The binder covers a patch of the bacterial Clp protease adapter protein ClpS where helices meet a loop, and where charged side chains lie among nonpolar ones. It is a minibinder of 72 residues that lays two helices against this surface.

Target sequence: MAKGDDERRPGRDDGTGTAVIARTKPQTKRPNLYRVLLLNDDYTPMEFVVHVLERFFNKQREDATRIMLHVHQNGVGECGIFTYEVAETKVTQVMDFARKHQHPLQCVMEKK

Starting binder sequence: MTREERIAFAERRARVYRRQVAQLRVFAGQLRADDTDPEQTRRLLRMIRNSIEKFKRKERAAWRRARELRAQ

Backbone model:
Amino acid sequence: MAKGDDERRPGRDDGTGTAVIARTKPQTKRPNLYRVLLLNDDYTPMEFVVHVLERFFNKQREDATRIMLHVHQNGVGECGIFTYEVAETKVTQVMDFARKHQHPLQCVMEKK
Amino acid sequence: MTREERIAFAERRARVYRRQVAQLRVFAGQLRADDTDPEQTRRLLRMIRNSIEKFKRKERAAWRRARELRAQ
Repeated sequence: MAKGDDERRPGRDDGTGTAVIARTKPQTKRPNLYRVLLLNDDYTPMEFVVHVLERFFNKQREDATRIMLHVHQNGVGECGIFTYEVAETKVTQVMDFARKHQHPLQCVMEKK
Repeated sequence: MTREERIAFAERRARVYRRQVAQLRVFAGQLRADDTDPEQTRRLLRMIRNSIEKFKRKERAAWRRARELRAQ
């Protein structure tokens, strides 16, 4: 998708939001799995975090709320586990969406 | 690692927990105002209430830690 580098527009290239995107682990045909995580902050509304989980991670309202509460309690919470390319896409989508709505929400990925 | 830095850290944690409680109360108000599924709303509010109690305990512990450090 997007061979025209549309994802390079301002807001999507926020280095803090996509710091782990350049870290790839696929070595052969055997896929490595990655956790996609949300980080807690003091400014992003809880309702927005719930909407992110519903929209980009297909969580139902109750599960999205539980994850959001976990993020607030523990500082970080897992949104899902995906292959590298899917995880990278999820991180990019969340970061772009958050910045478009002027929220500092951070989304990162790490190898499982 | 000075004592003053440790005190400042504990007080900052306490204020973070206090702010998180305030955010949870705002979210709970939004759920009550936009109640399209009362059974689900009741379950969500219970989860939020439990989370508020956890954060309140963490806030109290952080303030206590700061007081203990100041008394050293």

In the starting design, the binder's first helix pairs Arg19 with target Asp42, rests Leu24 on target Met46, and sets Phe27 among target Met46, Glu47, Val50 and Met68. Its second helix runs along the target from Arg61 to Gln73. Each candidate is compared with the baseline, the best design so far. All structures, and all gains, losses and ties in binding, are computed estimates rather than measurements.

## Candidate 1: L31W

The L31W variant looks like a worse binder than the baseline in the prediction. Leu31, on the binder's first helix, has no steady partner, whereas tryptophan reaches target Arg61. Meanwhile, binder Met47 loses its contact with target Leu69, so the larger ring may come at a cost to packing elsewhere. The mutation is set aside.

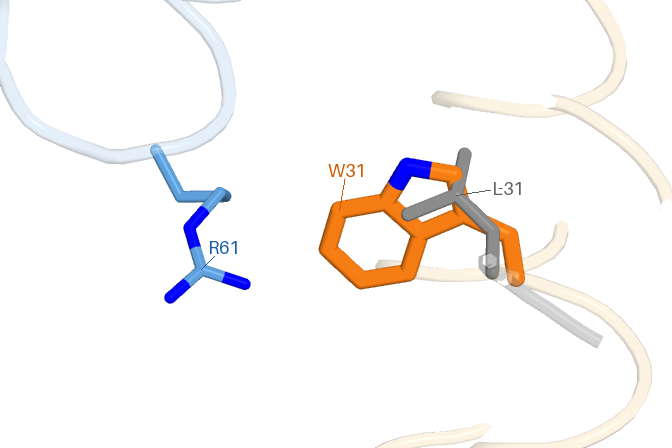
L31W beside target Arg61, with the old side chain in gray, the new one in orange and the target in blue. Only one of the repeated predictions is pictured each time, with dashes for its possible hydrogen bonds; the text follows the consensus of the predictions, so the two can differ.

## Candidate 2: L44I

The L44I variant is predicted to bind more tightly than the baseline. Leu44, on the binder's second helix, lies against target Glu62 and Thr65. Isoleucine keeps both and adds target Arg61, although binder Met47 again leaves target Leu69. Branching closer to the backbone may fit this helical surface better without adding bulk. L44I enters the baseline.

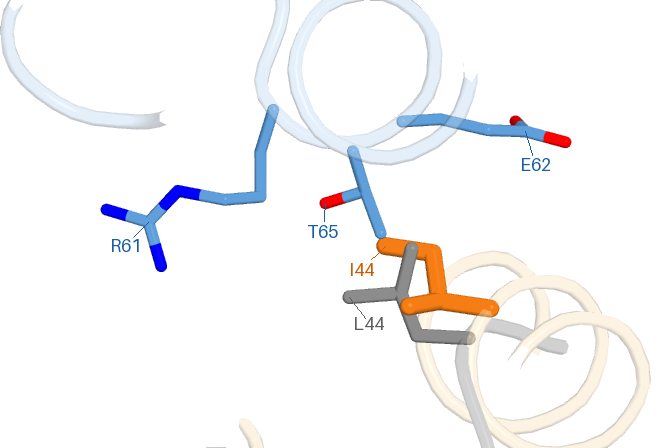
L44I with target Arg61, Glu62 and Thr65.

## Candidate 3: L31W/M47E

For L31W/M47E, the computed result is a large gain in binding over the baseline. Binder Leu31 only grazes target Arg61, while Trp31 lies against both Arg61 and Glu62. On the binder's second helix, Glu47 keeps methionine's contact with target Arg66 and adds a salt bridge to it. Farther away, binder Arg12 and Arg13 gain salt bridges to target Asp42, though binder Ile44 parts from target Arg61.

Charge pairing and broader packing plausibly contribute, but neither mutation is tested alone on this baseline, so neither can take the credit. Both are carried forward.

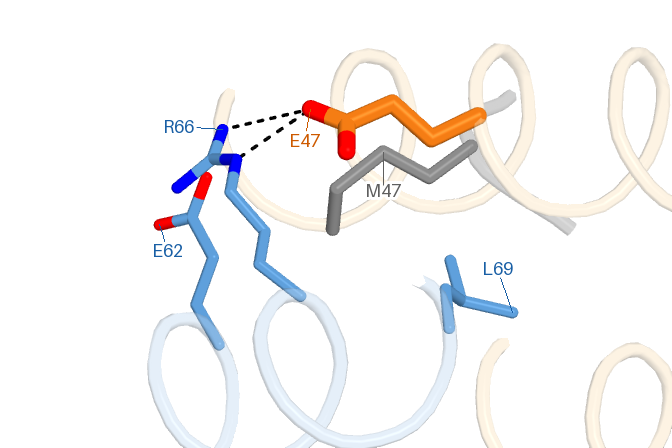
M47E with target Glu62, Arg66 and Leu69.

## Candidate 4: Q30E

Following Q30E, predicted binding is reduced. Gln30, on the binder's first helix, forms a hydrogen bond with target Glu47. Glutamate loses it and only brushes target Arg61. Replacing a hydrogen bond donor with a negative charge near an acidic partner probably explains the loss, which comes despite a new salt bridge from binder Asp34 to target Arg61. The baseline keeps Gln30.

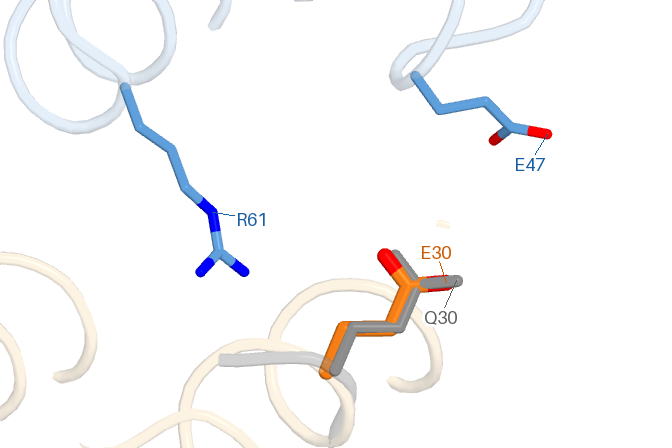
Q30E with target Glu47 and Arg61.

## Candidate 5: V16F/V26L

As modelled, V16F/V26L looks like a far worse binder than the baseline. On the binder's first helix, Val16 rests on target Asp42, and phenylalanine spreads across the target loop from Asp42 to Pro45. Binder position 26 has no steady contact with either side chain. The pose shifts, and binder Arg12 and Arg13 lose their salt bridges to Asp42. The ring may displace these charge pairs, though its effect is not isolated. Neither mutation is kept.

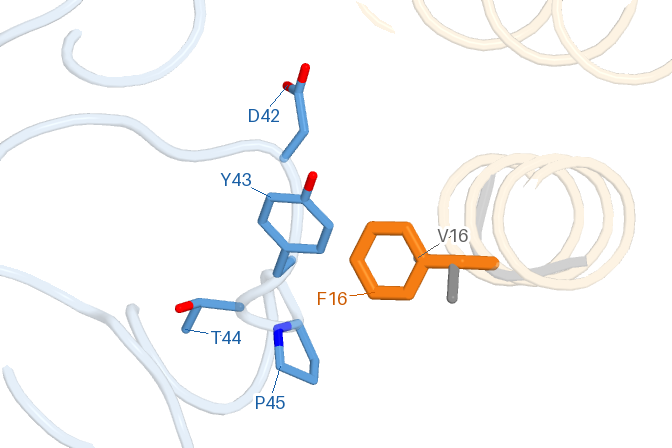
V16F with target Asp42, Tyr43, Thr44 and Pro45, the old binder laid onto the new pose.

## Candidate 6: R12I

The R12I variant is expected to bind far less tightly than the baseline. Arg12, on the binder's first helix, forms a salt bridge with target Asp42, whereas the shorter, uncharged isoleucine finds no lasting contact. Binder Gln23 also loses its hydrogen bond to the backbone of target Met46. The result suggests that a long, positive side chain here helps anchor the helix to the acidic loop. Arg12 stays.

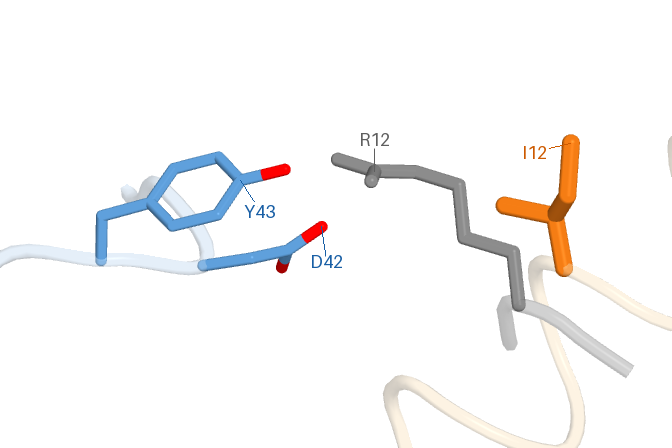
R12I with target Asp42 and Tyr43.

## Candidate 7: R13S/V16N

Computed binding for R13S/V16N shows a large loss relative to the baseline. Serine gives up binder Arg13's salt bridge to target Asp42, and asparagine only skims the loop on which binder Val16 rests. The unchanged binder residues Arg12 and Arg19 also lose their bonds to Asp42. These first-helix contacts seem to support one another, although the two mutations cannot be judged separately. Both are dropped.

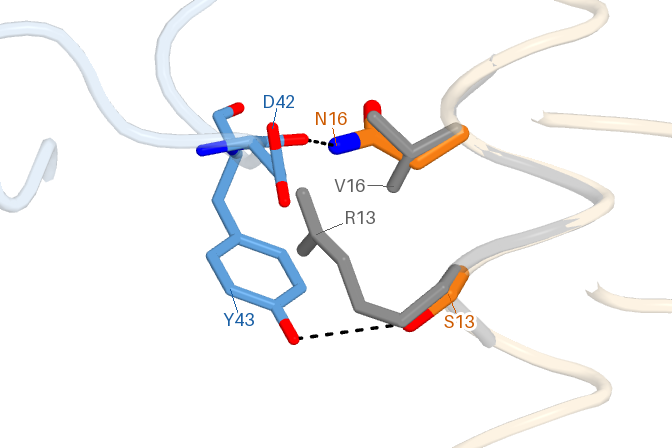
R13S and V16N with target Asp42 and Tyr43, the old binder laid onto the new pose.

## Candidate 8: R19Y

Following R19Y, predicted binding is essentially unaltered. In the baseline, binder Arg19 donates a hydrogen bond to the backbone of target Asp42, while tyrosine makes no persistent contact. That bond appears dispensable, perhaps because binder Arg12 and Arg13 still hold the same target residue. The baseline is unchanged.

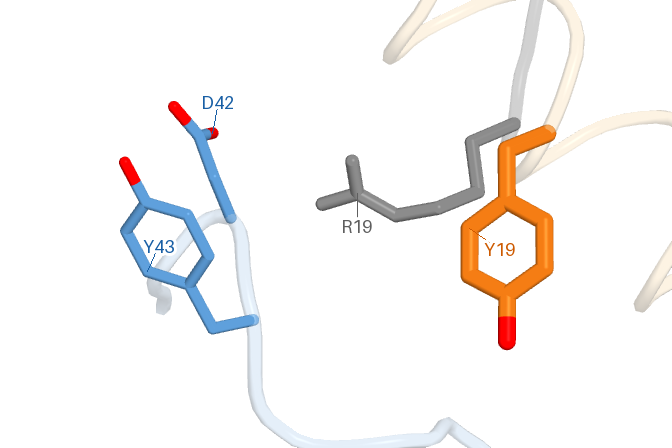
R19Y with target Asp42 and Tyr43.

## Candidate 9: R43K

The R43K variant looks like a weaker binder than the baseline in the model. Arg43, on the binder's second helix, forms a salt bridge with target Glu62 while lying near the like charge of target Arg66. Lysine loses the bridge and just brushes Arg66. It may be that a positive charge is unwelcome here when it lacks an acidic partner. Arg43 is retained.

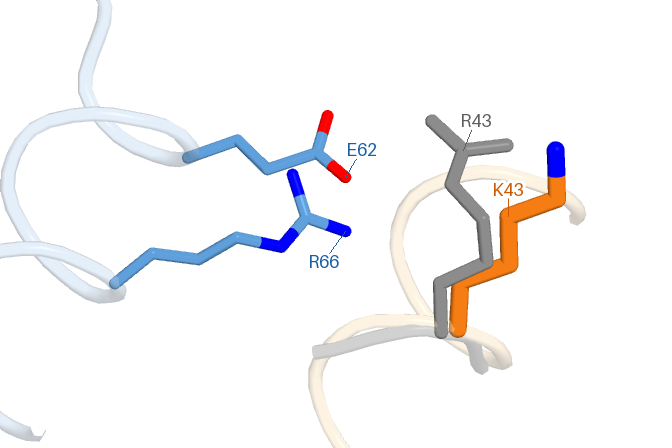
R43K with target Glu62 and Arg66.

## Candidate 10: R13Q/F27N

The R13Q/F27N variant is predicted to bind far less tightly than the baseline. Before the change, binder Arg13 pairs with target Asp42, and binder Phe27 sits among target Glu47, Val50, Thr65 and Met68. The variant cannot be placed reliably on the target, so its contacts are unknown. Losing a charge and a large nonpolar ring together plausibly removes two supports, in unknown proportions. Neither mutation is kept.

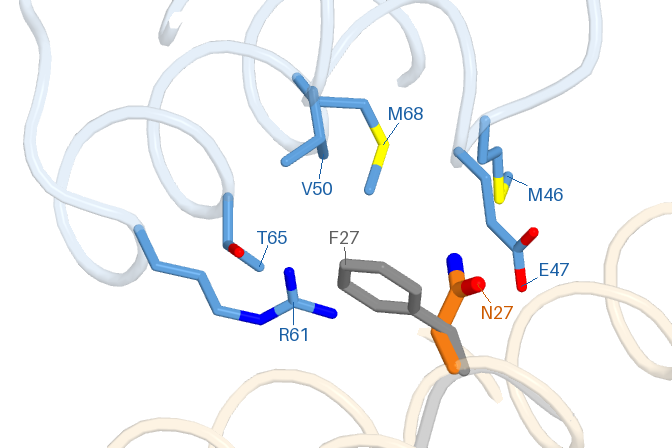
F27N with target Met46, Glu47, Val50, Arg61, Thr65 and Met68, the variant laid onto the earlier design's pose.

## Candidate 11: R12I/K54I

For R12I/K54I, the computed result is a large loss of binding against the baseline. On the binder's second helix, Ile54 settles against target Gln73, which Lys54 scarcely reaches. Binder Ile12, however, again forfeits the salt bridge to target Asp42. R12I alone suffices for a large predicted loss, and the added packing evidently does not make up for it. The baseline stands.

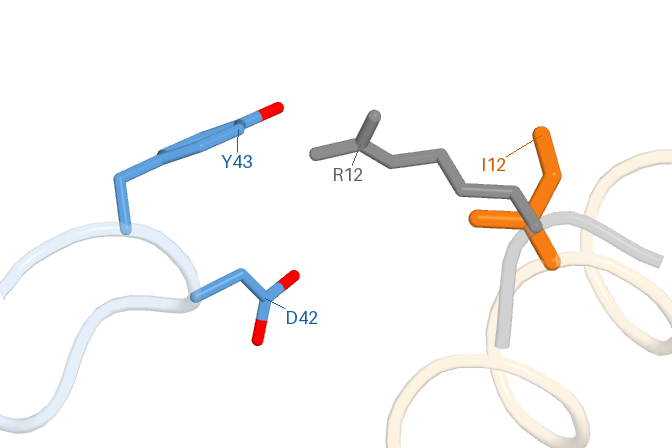
R12I with target Asp42 and Tyr43.

## Candidate 12: W31F

Following W31F, modelled binding stays about the same. Phenylalanine keeps tryptophan's contacts with target Arg61 and Glu62 and adds Thr65. Binder Phe27 trades target Thr65 for Met46, while binder Gln40 and Arg43 lose their polar bonds to target Glu62. The changes may balance, and either aromatic ring seems to serve in this setting. Trp31 remains in the baseline.

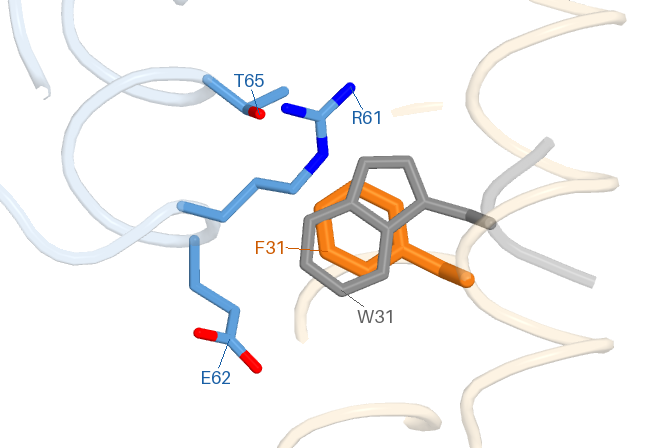
W31F with target Arg61, Glu62 and Thr65.

## Candidate 13: Q23G/W31Q

In the prediction, Q23G/W31Q looks like a much poorer binder than the baseline. Binder Gln23 lies against target Met46 and bonds to its backbone, whereas glycine hardly meets it. Binder Gln31 keeps only a glancing contact with target Arg61. Binder Arg12, Arg13 and Val16 also lose their hold on target Asp42. Reduced packing and glycine's tendency to loosen a helix could both contribute. The pair is discarded.

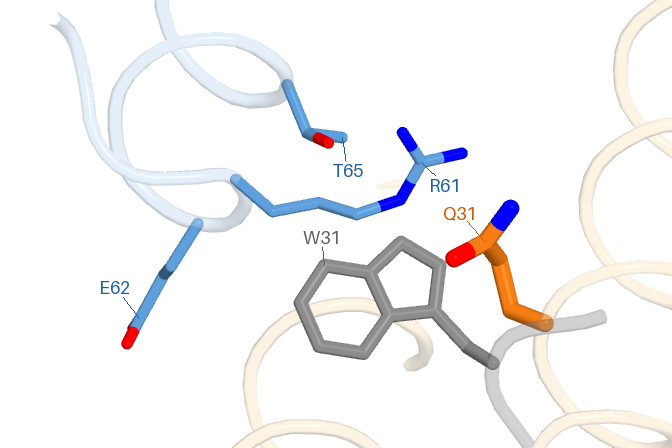
W31Q with target Arg61, Glu62 and Thr65.

## Candidate 14: Q20W

The Q20W variant is expected to bind more tightly than the baseline. Gln20, on the binder's first helix, rests on target Met46. Tryptophan keeps that contact and extends to target Asn40 and His72, although binder Phe27 loses touch with target Glu47. The broad indole ring probably helps by spanning the loop and the neighbouring helices. Q20W joins the baseline.

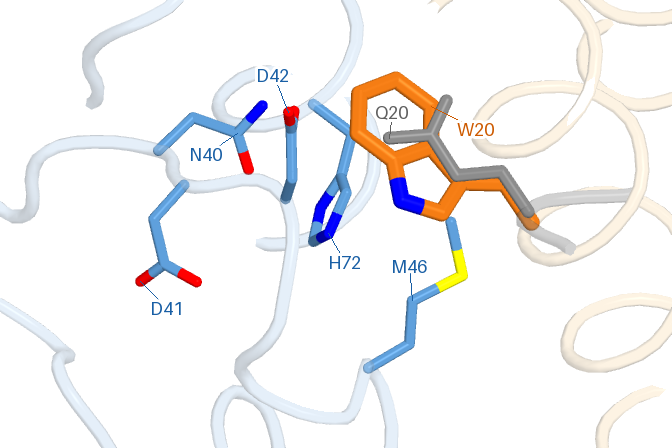
Q20W with target Asn40, Asp41, Asp42, Met46 and His72.

## Candidate 15: R43H

Computed binding for R43H is on a par with the baseline. Histidine gives up the salt bridge to target Glu62 and only grazes target Arg66, and binder Ile44 loses contact with Glu62. A missing bridge therefore does not by itself explain lysine's poorer showing. Mostly neutral histidine may escape repulsion from Arg66, though the two candidates have different baselines. R43H is not adopted.

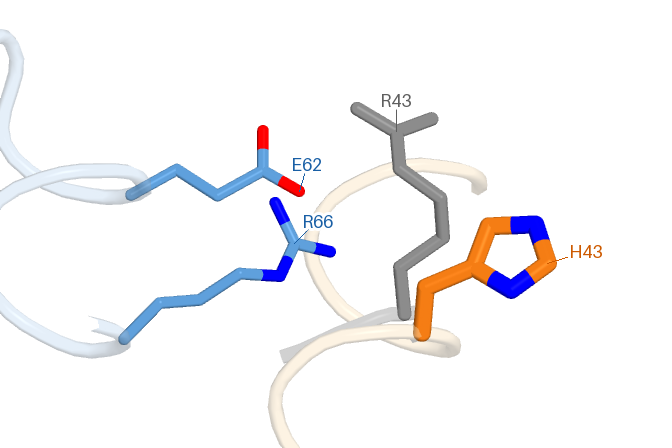
R43H with target Glu62 and Arg66.

## Candidate 16: D34Q

Following D34Q, predicted binding is about unchanged. Asp34, in the loop between the binder's helices, forms a salt bridge with target Arg61, while glutamine has no steady partner. Such a charge pair may be worth little if water can satisfy both groups nearly as well. Asp34 stays.

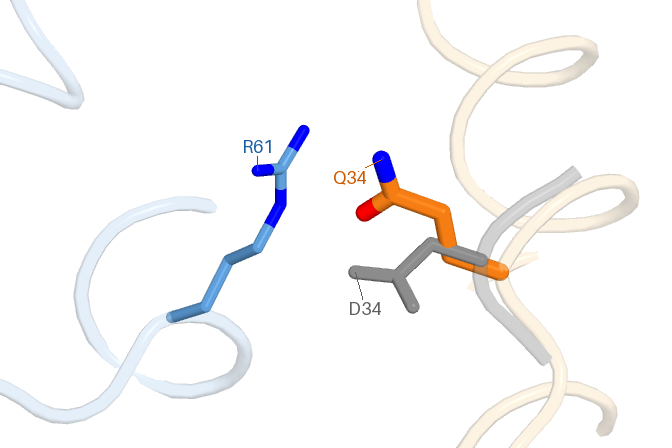
D34Q with target Arg61.

## Candidate 17: D34V

As modelled, D34V looks like neither a better nor a worse binder than the baseline. Valine also loses the salt bridge to target Arg61 and makes no lasting contact in its place. With both a polar and a nonpolar replacement tolerated, this bridge appears to contribute little. The baseline is retained.

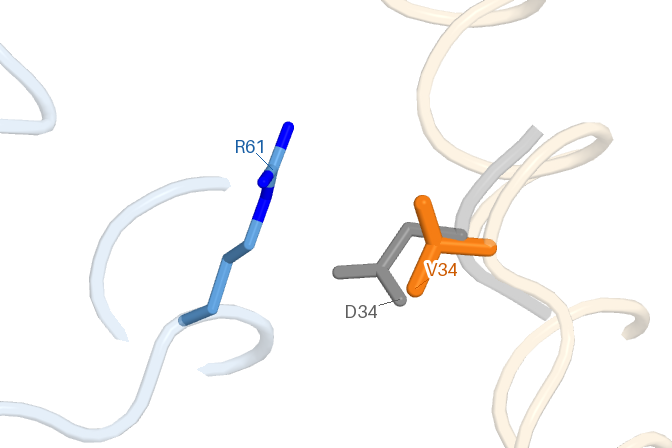
D34V with target Arg61.

## The resulting design

The best design overall is candidate 14, which carries Q20W/L31W/L44I/M47E relative to the start. It is predicted to bind far better than the starting design, and its interface is modelled with confidence.

Final binder sequence: MTREERIAFAERRARVYRRWVAQLRVFAGQWRADDTDPEQTRRILREIRNSIEKFKRKERAAWRRARELRAQ

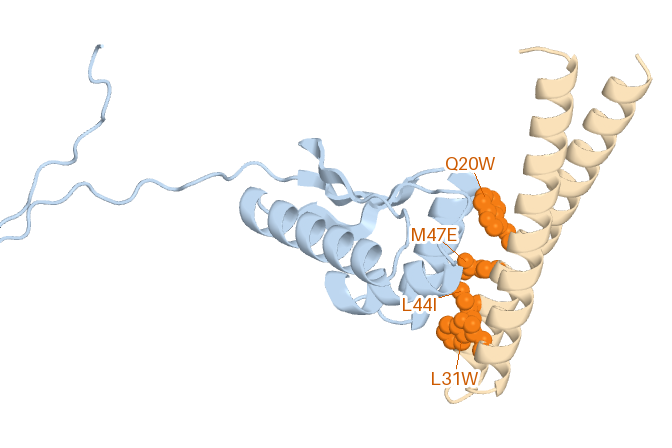
The whole final complex, with the target in pale blue, the binder in pale orange and the side chains of Q20W/L31W/L44I/M47E as orange spheres.

## What ClpS wants from a binder

At the target's Asp42 loop, the predictions favor long, positive side chains at binder positions 12 and 13, with a compact valine at 16. The evidence is direct for Arg12, while that for the other two comes from paired mutations.

Around target Met46, they favor tryptophan at binder position 20, alongside Gln23 and Phe27, whose value is inferred from their contacts and from paired mutations. Along the target helix from Arg61 to Arg66, they favor isoleucine at binder position 44 and the combination of an aromatic ring at 31 with glutamate at 47. Context matters, since Trp31 alone weakens predicted binding in the starting design.

Binder positions 19 and 34 tolerate the replacements tried, and position 43 accepts arginine or histidine but fares worse with lysine. The predictions argue against placing an acid at binder position 30 near target Glu47, against stripping down the side chains that pack along the first helix, and against gaining extra contact at the expense of the salt bridges to target Asp42.